A tryptophan on one helix of the target stands out in a site otherwise rich in acidic and polar side chains. The target is a Bdellovibrio protein, the activator of Hsp90 ATPase homologue 1/2-like C-terminal domain-containing protein, and the binder is an antibody Fv. Nothing here is measured in a lab: both the structures and the effects of substitutions are computed.

Target sequence: MKDSIELSINLKASSGWIWNALTDRGELENWWSESVVLEPKVGGAFKEPWMDDEGDKQMASGKVVKLKKEQFITFTWREKSWPKTAVTECTFTIEDTGKERVLTLEHSGWDTLPAEIRAKTIKDFKVGWGYHLKELKSYLDD

Starting design: VH: QVQLVQSGAEVKKPGASVKVSCKASGYTLTRNQTHWVRQAPGQGLEWMGYINLTTGYTKYNEKFKGKATMTSDTSASTAYMELSSLRSDDTAVYYCARDKDKRHALAYWGQGTTVTVSS VL: DIVMTQSPSTLSASVGDRVTITCKASQSIDKRLAWYQQKPGKAPKLLISDASKLESGVPSRFSGSGSGTEFTLTISSLQPDDFATYFCQQSVFSTYTFGQGTKLEIK

Modelled complex:
């Protein structure tokens, strides 16, 4: 059994619109955050700065490792507070079923985190991704 | 009620620069993009780009890269656009505009700033 | 870049006429289209967003339709206040492109 997050939503929007929402900074502001960057090219940056509940500056960051326009984008994810050996991987995949598109988020590589924080971290990320994907569906299909 | 108030008309010589301001009021806005739109005399509307007042991120119409520079003062709710190396064909009315929601339509417009470039 | 082409460039009509203005996109923009009215010396006024959604305070004689590459603005019964220039605008990829405008003149 793979220790990964996998969430899917159905979208009426075209593959081109979904791709734009995932990769254009002006679009990311509408459903993820004003500060998120995901550059759609191999080696492109992923960045998400944020302030935690204690008021400390946090950063999620990574690089795009592979992509195919309007089909998928895969990028690495590590956080400032994680050990240097900890890195996870996100993939957004767009599948066109004819009448609708299915967008799937897969977030894996949690076994690179210390075992003592792994279960809580996965739970927190699943909640956060669930929220963001709900916002994306509202943004694109409403 | 959202209002956008722009700085006054400017008359400039070729080669000079000009900086136009756009002050927003109405603190409940959820979208922070301020767009700039140009209209030359007797012509249509041209989108120049936008600046996000919170993050400072800018996106320019390629036509205006190197000509226009957009900046902001978040504490004053003010966007700025500077035009450099002015030429007579930069003579136009310059509007700032903002959307009110996620519909990507410009619901709020400033009154326009006329920039005249003449020798 | 997406090119927005309006037709006609100028339209002459009488009060009470039904008028239709067309906007064509060089590639699909789904429903990401807005219509604006502009009177001389004034800023543009938003009429319609998302191709067909009428803005608050805009008279119901205005309507929009279309999806993909071809869109129409219709005024069902022209009033004196409607003589103006009309612009369509697309917003795909967080870039905004206006059509060249349609001037609606009194006949």
């Amino acid at each position: 059994m793979k220790d990964s997050i996998e969430l899917s939503i159905n979208l009426k929007a075209s593959s081109g619109w979904i791709w734009n929402a995932l990769t254009d900074r002006g679009e990311l502001e509408n459903w993820w955050s004003e500060s998120v960057v995901l550059e759609p090219k191999v080696g492109g940056a992923f960045k998400e700065p944020w302030m935690d509940d204690e008021g400390d500056k946090q950063m999620a960051s990574g690089k795009v490792v592979k992509l195919k326009k309007e089909q998928f984008i895969t990028f690495t994810w590590r956080e400032k507070s994680w050990p240097k050996t900890a890195v996870t991987e996100c993939t957004f995949t767009i599948e066109d079923t004819g009448k609708e598109r299915v967008l799937t988020l897969e977030h894996s590589g949690w076994d690179t985190l210390p075992a003592e924080i792994r279960a809580k971290t996965i739970k927190d990320f699943k909640v956060g991704w669930g929220y963001h994907l709900k916002e994306l569906k509202s943004y694109l299909d409403d | 009620q959202v209002q956008l108030v722009q700085s006054g008309a400017e008359v400039k010589k070729p080669g000079a620069s000009v900086k136009v301001s756009c002050k927003a009021s109405g603190y409940t806005l959820t979208r922070n993009q301020t767009h700039w739109v140009r209209q030359a005399p007797g012509q249509g509307l041209e989108w120049m780009g936008y600046i996000n007042l919170t993050t400072g991120y800018t996106k320019y119409n390629e036509k205006f890269k190197g000509k226009a520079t957009m900046t902001s003062d978040t504490s004053a709710s003010t966007a700025y656009m500077e035009l450099s190396s002015l030429r007579s064909d930069d003579t136009a009315v310059y509007y700032c505009a903002r959307d009110k929601d996620k519909r990507h339509a410009l619901a709020y417009w400033g009154q326009g700033t006329t920039v005249t470039v003449s020798s | 870049d997406i090119v927005m082409t309006q037709s006609p460039s100028t339209l002459s009509a009488s009060v009470g006429d039904r008028v239709t203005i067309t906007c064509k996109a060089s590639q699909s923009i789904d429903k990401r289209l807005a219509w604006y009215q502009q009177k001389p010396g004034k800023a543009p006024k938003l009429l319609i967003s998302d191709a067909s959604k009428l803005e608050s305070g805009v008279p119901s004689r205005f309507s929009g339709s279309g999806s993909g590459t071809e869109f129409t603005l219709t005024i069902s019964s022209l009033q004196p206040d409607d003589f103006a220039t009309y612009f369509c605008q697309q917003s795909v990829f967080s870039t905004y492109t206006f059509g060249q405008g349609t001037k609606l003149e009194i006949k």

Numbering runs sequentially along each chain, and binder residues are marked VH or VL. At the start, VL D30, R32 and V92 surround that tryptophan, target W17, while VH makes mostly polar contacts between target D24 and E34 and also reaches target Y139.

## Round 1: VH 31 and 59

Does a variant with R to G at position 31 and K to Y at position 59, both in VH, outperform the starting design?

Prediction: No, it underperforms badly.

VH R31 hydrogen-bonds to target N30, and VH K59 forms a salt bridge with target D24. The variant has no reliably modelled complex. Removing positive charges beside an acidic stretch is a plausible cause, but neither substitution can be singled out.

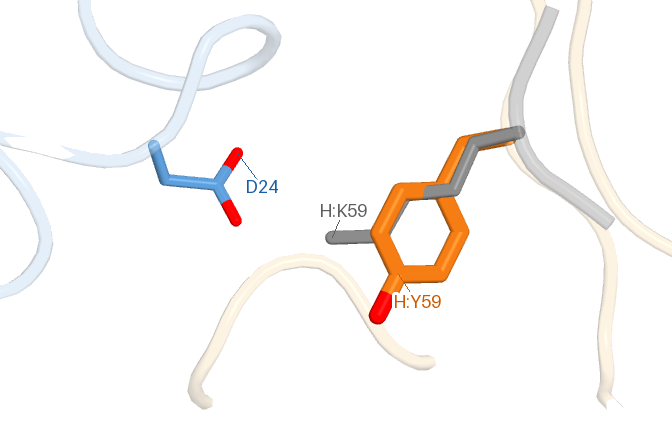
K to Y at position 59 of VH beside target D24, with the old side chain gray, the new one orange and the target blue. Dashes in these pictures mark polar contacts in a single prediction; the text follows the consensus of the predictions, so the two can differ.

## Round 2: VL 94

Does S to N at position 94 of VL improve, impair or maintain binding?

Prediction: It likely maintains binding.

VL S94 hydrogen-bonds to target D24 and E27. Asparagine keeps a bond to D24, makes a backbone hydrogen bond with E27 and rests against G26 and E27. Elsewhere, target Y139 trades contact with VH K102 for a bond to VL R32. One compact polar residue seems to stand in for another, and the working design keeps serine.

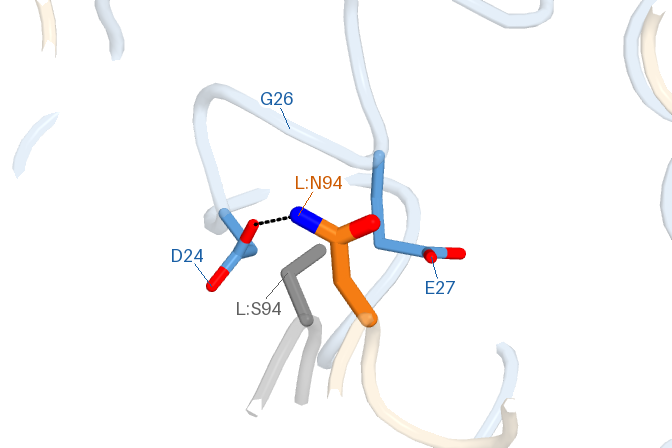
S to N at position 94 of VL, with target D24, G26 and E27.

## Round 3: VH 104 and VL 32

Do H to M at position 104 of VH and R to F at position 32 of VL damage the interface?

Prediction: Yes, binding likely suffers greatly.

VH H104 hydrogen-bonds to target E27, N30 and Y139, while VL R32 lies against target W17. Both replacements are nonpolar, and no dependable binding arrangement emerges. Lost polar interactions at either position could be responsible.

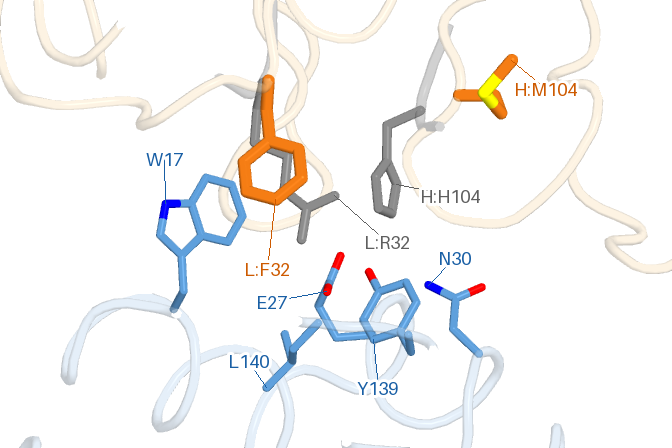
H to M at position 104 of VH and R to F at position 32 of VL, laid onto the earlier pose with target W17, E27, N30, Y139 and L140.

## Round 4: VH 50 and VL 94

Do Y to Q at position 50 of VH and S to H at position 94 of VL tighten or loosen the modelled complex?

Prediction: They loosen it sharply.

VH Y50 only grazes target G26, whereas VL S94 bonds to target D24 and E27. A histidine ring may fit poorly where serine and asparagine both fit, or the tyrosine may support neighbouring loops. The variant's placement is too uncertain to decide.

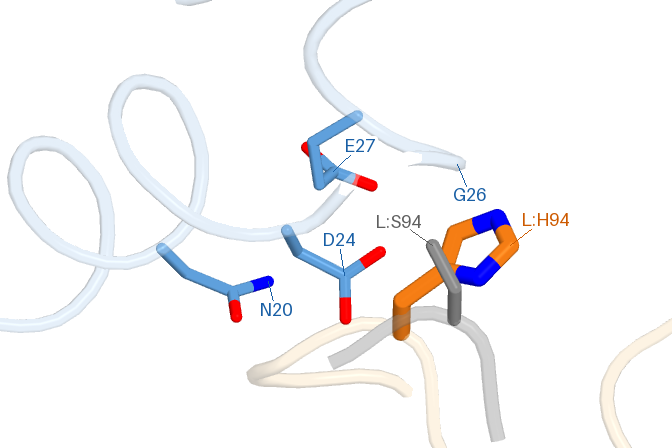
S to H at position 94 of VL, with target N20, D24, G26 and E27.

## Round 5: VH 52 and 102

Do N to Y at position 52 and K to N at position 102, both in VH, reduce predicted affinity?

Prediction: Yes, they reduce it greatly.

VH N52 hydrogen-bonds to target E29 and E34. VH K102 bonds to the backbone of target N30 and touches Y139. Tyrosine adds bulk, while asparagine gives up reach and charge. Either might disrupt this polar patch, though there is no trustworthy structure to inspect.

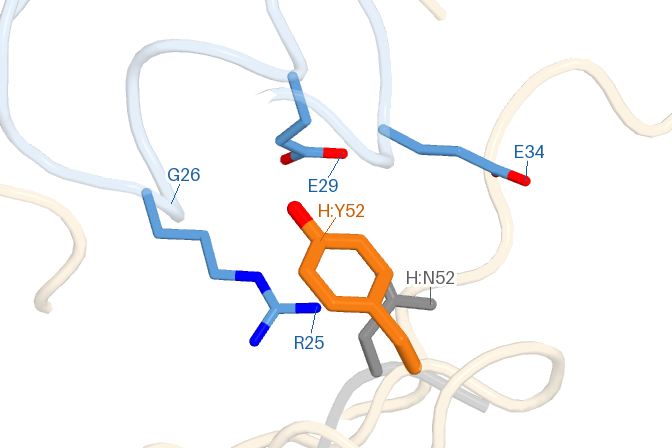
N to Y at position 52 of VH, with target R25, G26, E29 and E34.

## Round 6: VH 55

Is binding better after T to L at position 55 of VH, or not?

Prediction: No, it is expected to be far worse.

VH T55 sits against target E34, and this substitution alone leaves the binder without a convincing placement. A larger, wholly hydrophobic side chain probably suits the glutamate's surroundings less well than small, polar threonine.

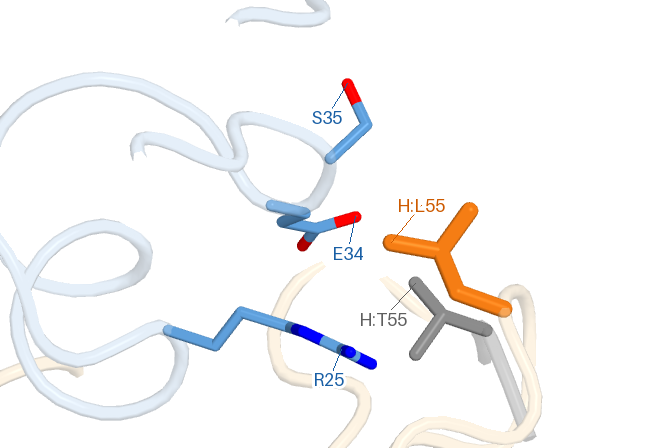
T to L at position 55 of VH, with target R25, E34 and S35.

## Round 7: VL 92

Does the variant with V to P at position 92 of VL outperform the working design?

Prediction: Yes, it outperforms.

VL V92 packs against target W17, yet proline only brushes it, so this contact does not explain the gain. Proline restricts the backbone and may hold the loop in a useful shape. VL P92 joins the working design.

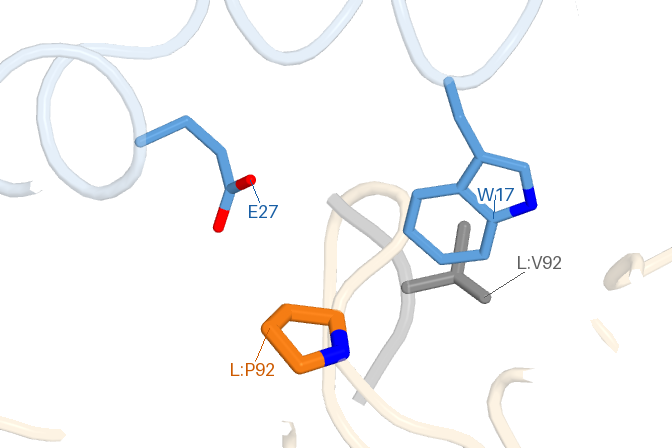
V to P at position 92 of VL, with target W17 and E27.

## Round 8: VL 30

Is D to S at position 30 of VL likely to improve, impair or maintain binding?

Prediction: Binding likely stays about the same.

In the working design, VL D30 now hydrogen-bonds to target S14 and W17. Serine instead bonds to the backbone of target D142, and VL R32 gains contact with target Y139. The exchange appears even, and aspartate stays.

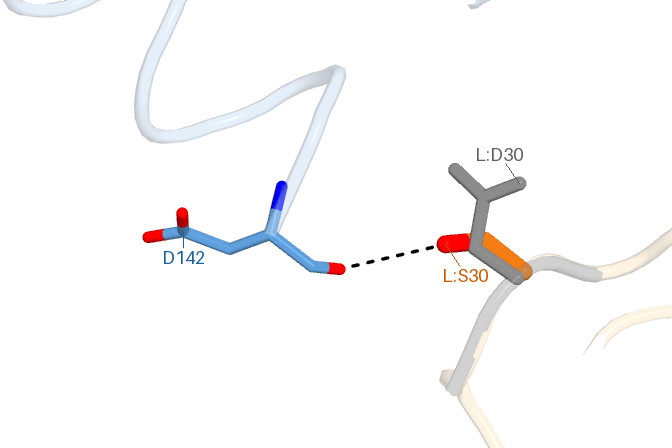
D to S at position 30 of VL near target D142, with the old binder laid onto the new pose.

## Round 9: VL 30 and 50

Do D to R at position 30 and D to T at position 50, both in VL, damage the interface?

Prediction: No, they likely benefit binding.

VL R30 gives up the aspartate's hydrogen bonds but lies along target A13 and W17, bonds to the backbone of L140 and forms a salt bridge with D142. VL D50 only skims target D142, and threonine makes no lasting contact. Arginine's reach and the removal of negative charge near the acidic end of the target may both help. Both substitutions are carried forward.

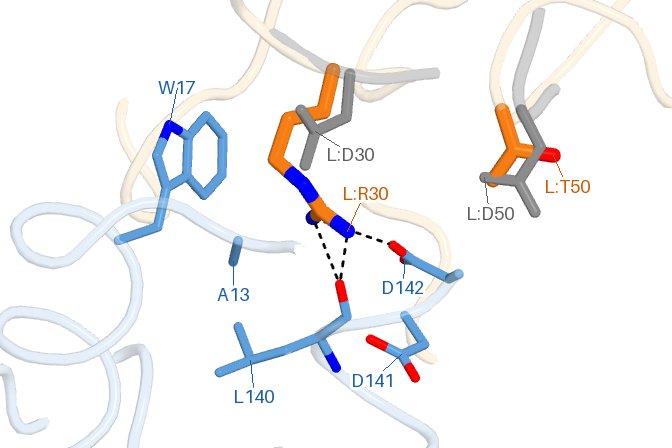
D to R at position 30 and D to T at position 50 of VL, with target A13, W17, L140, D141 and D142 and the old binder laid onto the new pose.

## Round 10: VH 57 and 104

Do Y to W at position 57 and H to S at position 104, both in VH, tighten or loosen the modelled complex?

Prediction: They tighten it.

VH Y57 rests on target R25, and the broader tryptophan covers G26 too. VH S104 drops histidine's bond to target Y139 and scarcely reaches N30. Meanwhile, VL R32 and S94 gain bonds to the backbones of target Y139 and G26 respectively, while VH N52 loses its bond to target E29. A wider ring and a smaller central residue may let the interface resettle, though their contributions cannot be separated. The working design takes both.

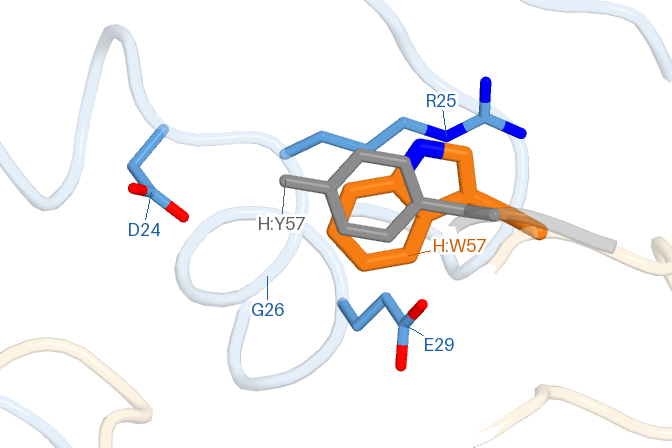
Y to W at position 57 of VH, with target D24, R25, G26 and E29.

## Round 11: VH 33 and VL 30

Do Q to L at position 33 of VH and R to L at position 30 of VL reduce predicted affinity?

Prediction: Yes, by a wide margin.

VH Q33 hydrogen-bonds to target E29, and VL R30 to the backbone of target L140. Leucine's side chain can make neither bond, which may be why no credible complex forms. The blame could lie with either or both.

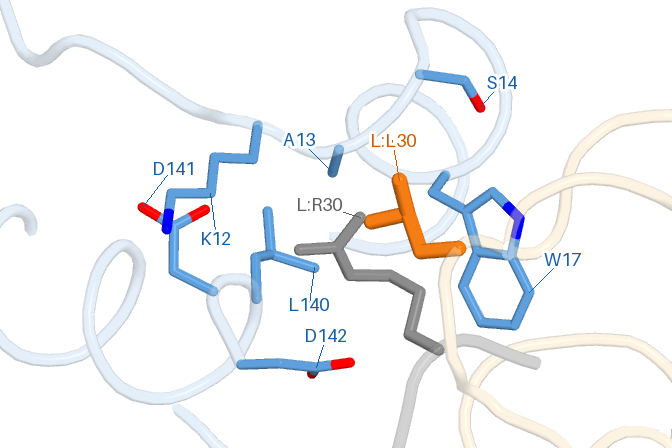
R to L at position 30 of VL, with target K12, A13, S14, W17 and L140 through D142.

## Round 12: VH 57 and VL 93

Is binding better after W to Y at position 57 of VH and F to P at position 93 of VL, or not?

Prediction: No, modelled binding is much worse.

Tyrosine at VH 57 keeps target R25 but loses G26. VL F93 touches target W17 and N20, whereas proline reaches only W17. VL S94 also lets go of target G26, and VL R32 loses a bond to target Y139. New contacts elsewhere apparently fail to compensate, though neither substitution is tested alone.

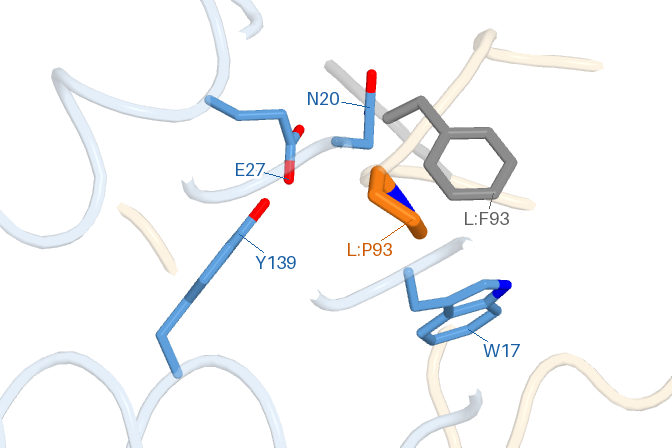
F to P at position 93 of VL, with target W17, N20, E27 and Y139.

## Round 13: VH 32 and 103

Does a variant with N to S at position 32 and R to T at position 103, both in VH, outperform the working design?

Prediction: No, it falls far short.

VH S32 retains asparagine's hydrogen bond to target E34, and neither residue at VH 103 touches the target consistently. Bonds shift around VL S94, but the contacts do not explain so large a drop. Altered loop shape or lost positive charge might.

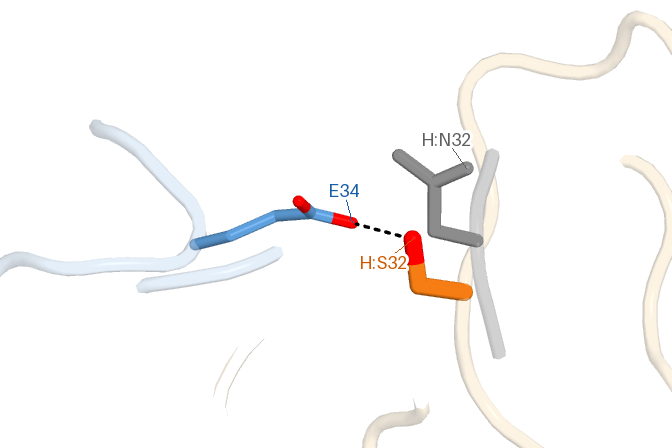
N to S at position 32 of VH, with target E34.

## Round 14: VL 30

Does R to D at position 30 of VL improve, impair or maintain binding?

Prediction: It likely impairs binding severely.

Aspartate loses arginine's bond to the backbone of target L140 and makes only glancing contact with A13, S14 and W17. New contacts from VH N52 and R103 do not rescue it. This lone substitution shows that arginine matters in the working design, probably through its length and its positive charge near target D141 and D142.

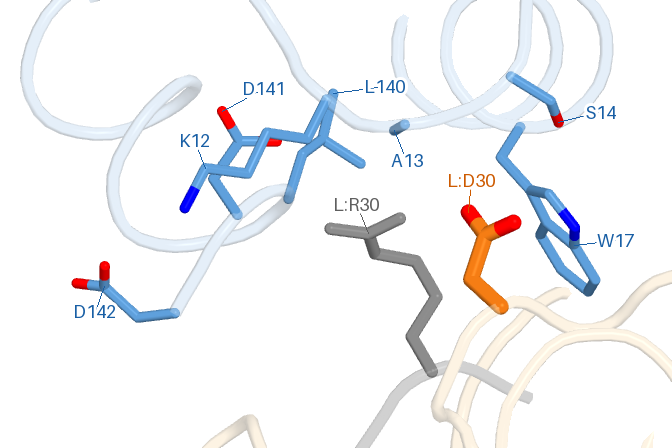
R to D at position 30 of VL, with target K12, A13, S14, W17 and L140 through D142.

## The resulting design

The best design comes from round 10 and is predicted to bind far better than the start. It carries VH W57 and S104 with VL R30, T50 and P92.

Final sequence: VH: QVQLVQSGAEVKKPGASVKVSCKASGYTLTRNQTHWVRQAPGQGLEWMGYINLTTGWTKYNEKFKGKATMTSDTSASTAYMELSSLRSDDTAVYYCARDKDKRSALAYWGQGTTVTVSS VL: DIVMTQSPSTLSASVGDRVTITCKASQSIRKRLAWYQQKPGKAPKLLISTASKLESGVPSRFSGSGSGTEFTLTISSLQPDDFATYFCQQSPFSTYTFGQGTKLEIK

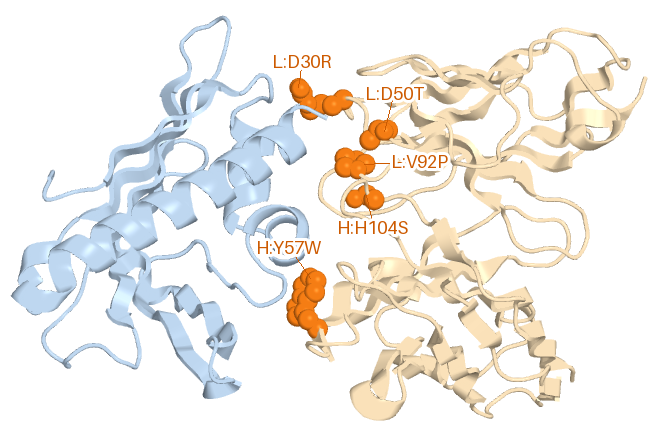
The whole final complex, with the target pale blue, the binder pale orange and side chains that differ from the start as orange spheres.

## What this target wants

Around target W17, the predictions favor long cationic and aromatic side chains. VL R30, the best-supported choice, spans W17 and the L140 backbone. VL R32 links target W17 to Y139, and VL F93 covers target W17 and N20. Proline is preferred to valine at VL 92, perhaps for loop shape.

Along the target's acidic stretch, they favor keeping polar partners: VH K59 for D24, VH Q33 for E29, VH R31 for N30, and VH N32 and T55 for E34. VH K102 pairs with target E135 in the final model. Serine or asparagine suits VL 94, and a broad ring at VH 57 is favored together with a small residue at VH 104.

The predictions argue most directly against leucine at VH 55 and against restoring aspartate at VL 30. Paired substitutions also caution against stripping positive charge or replacing hydrogen-bonding side chains with nonpolar ones.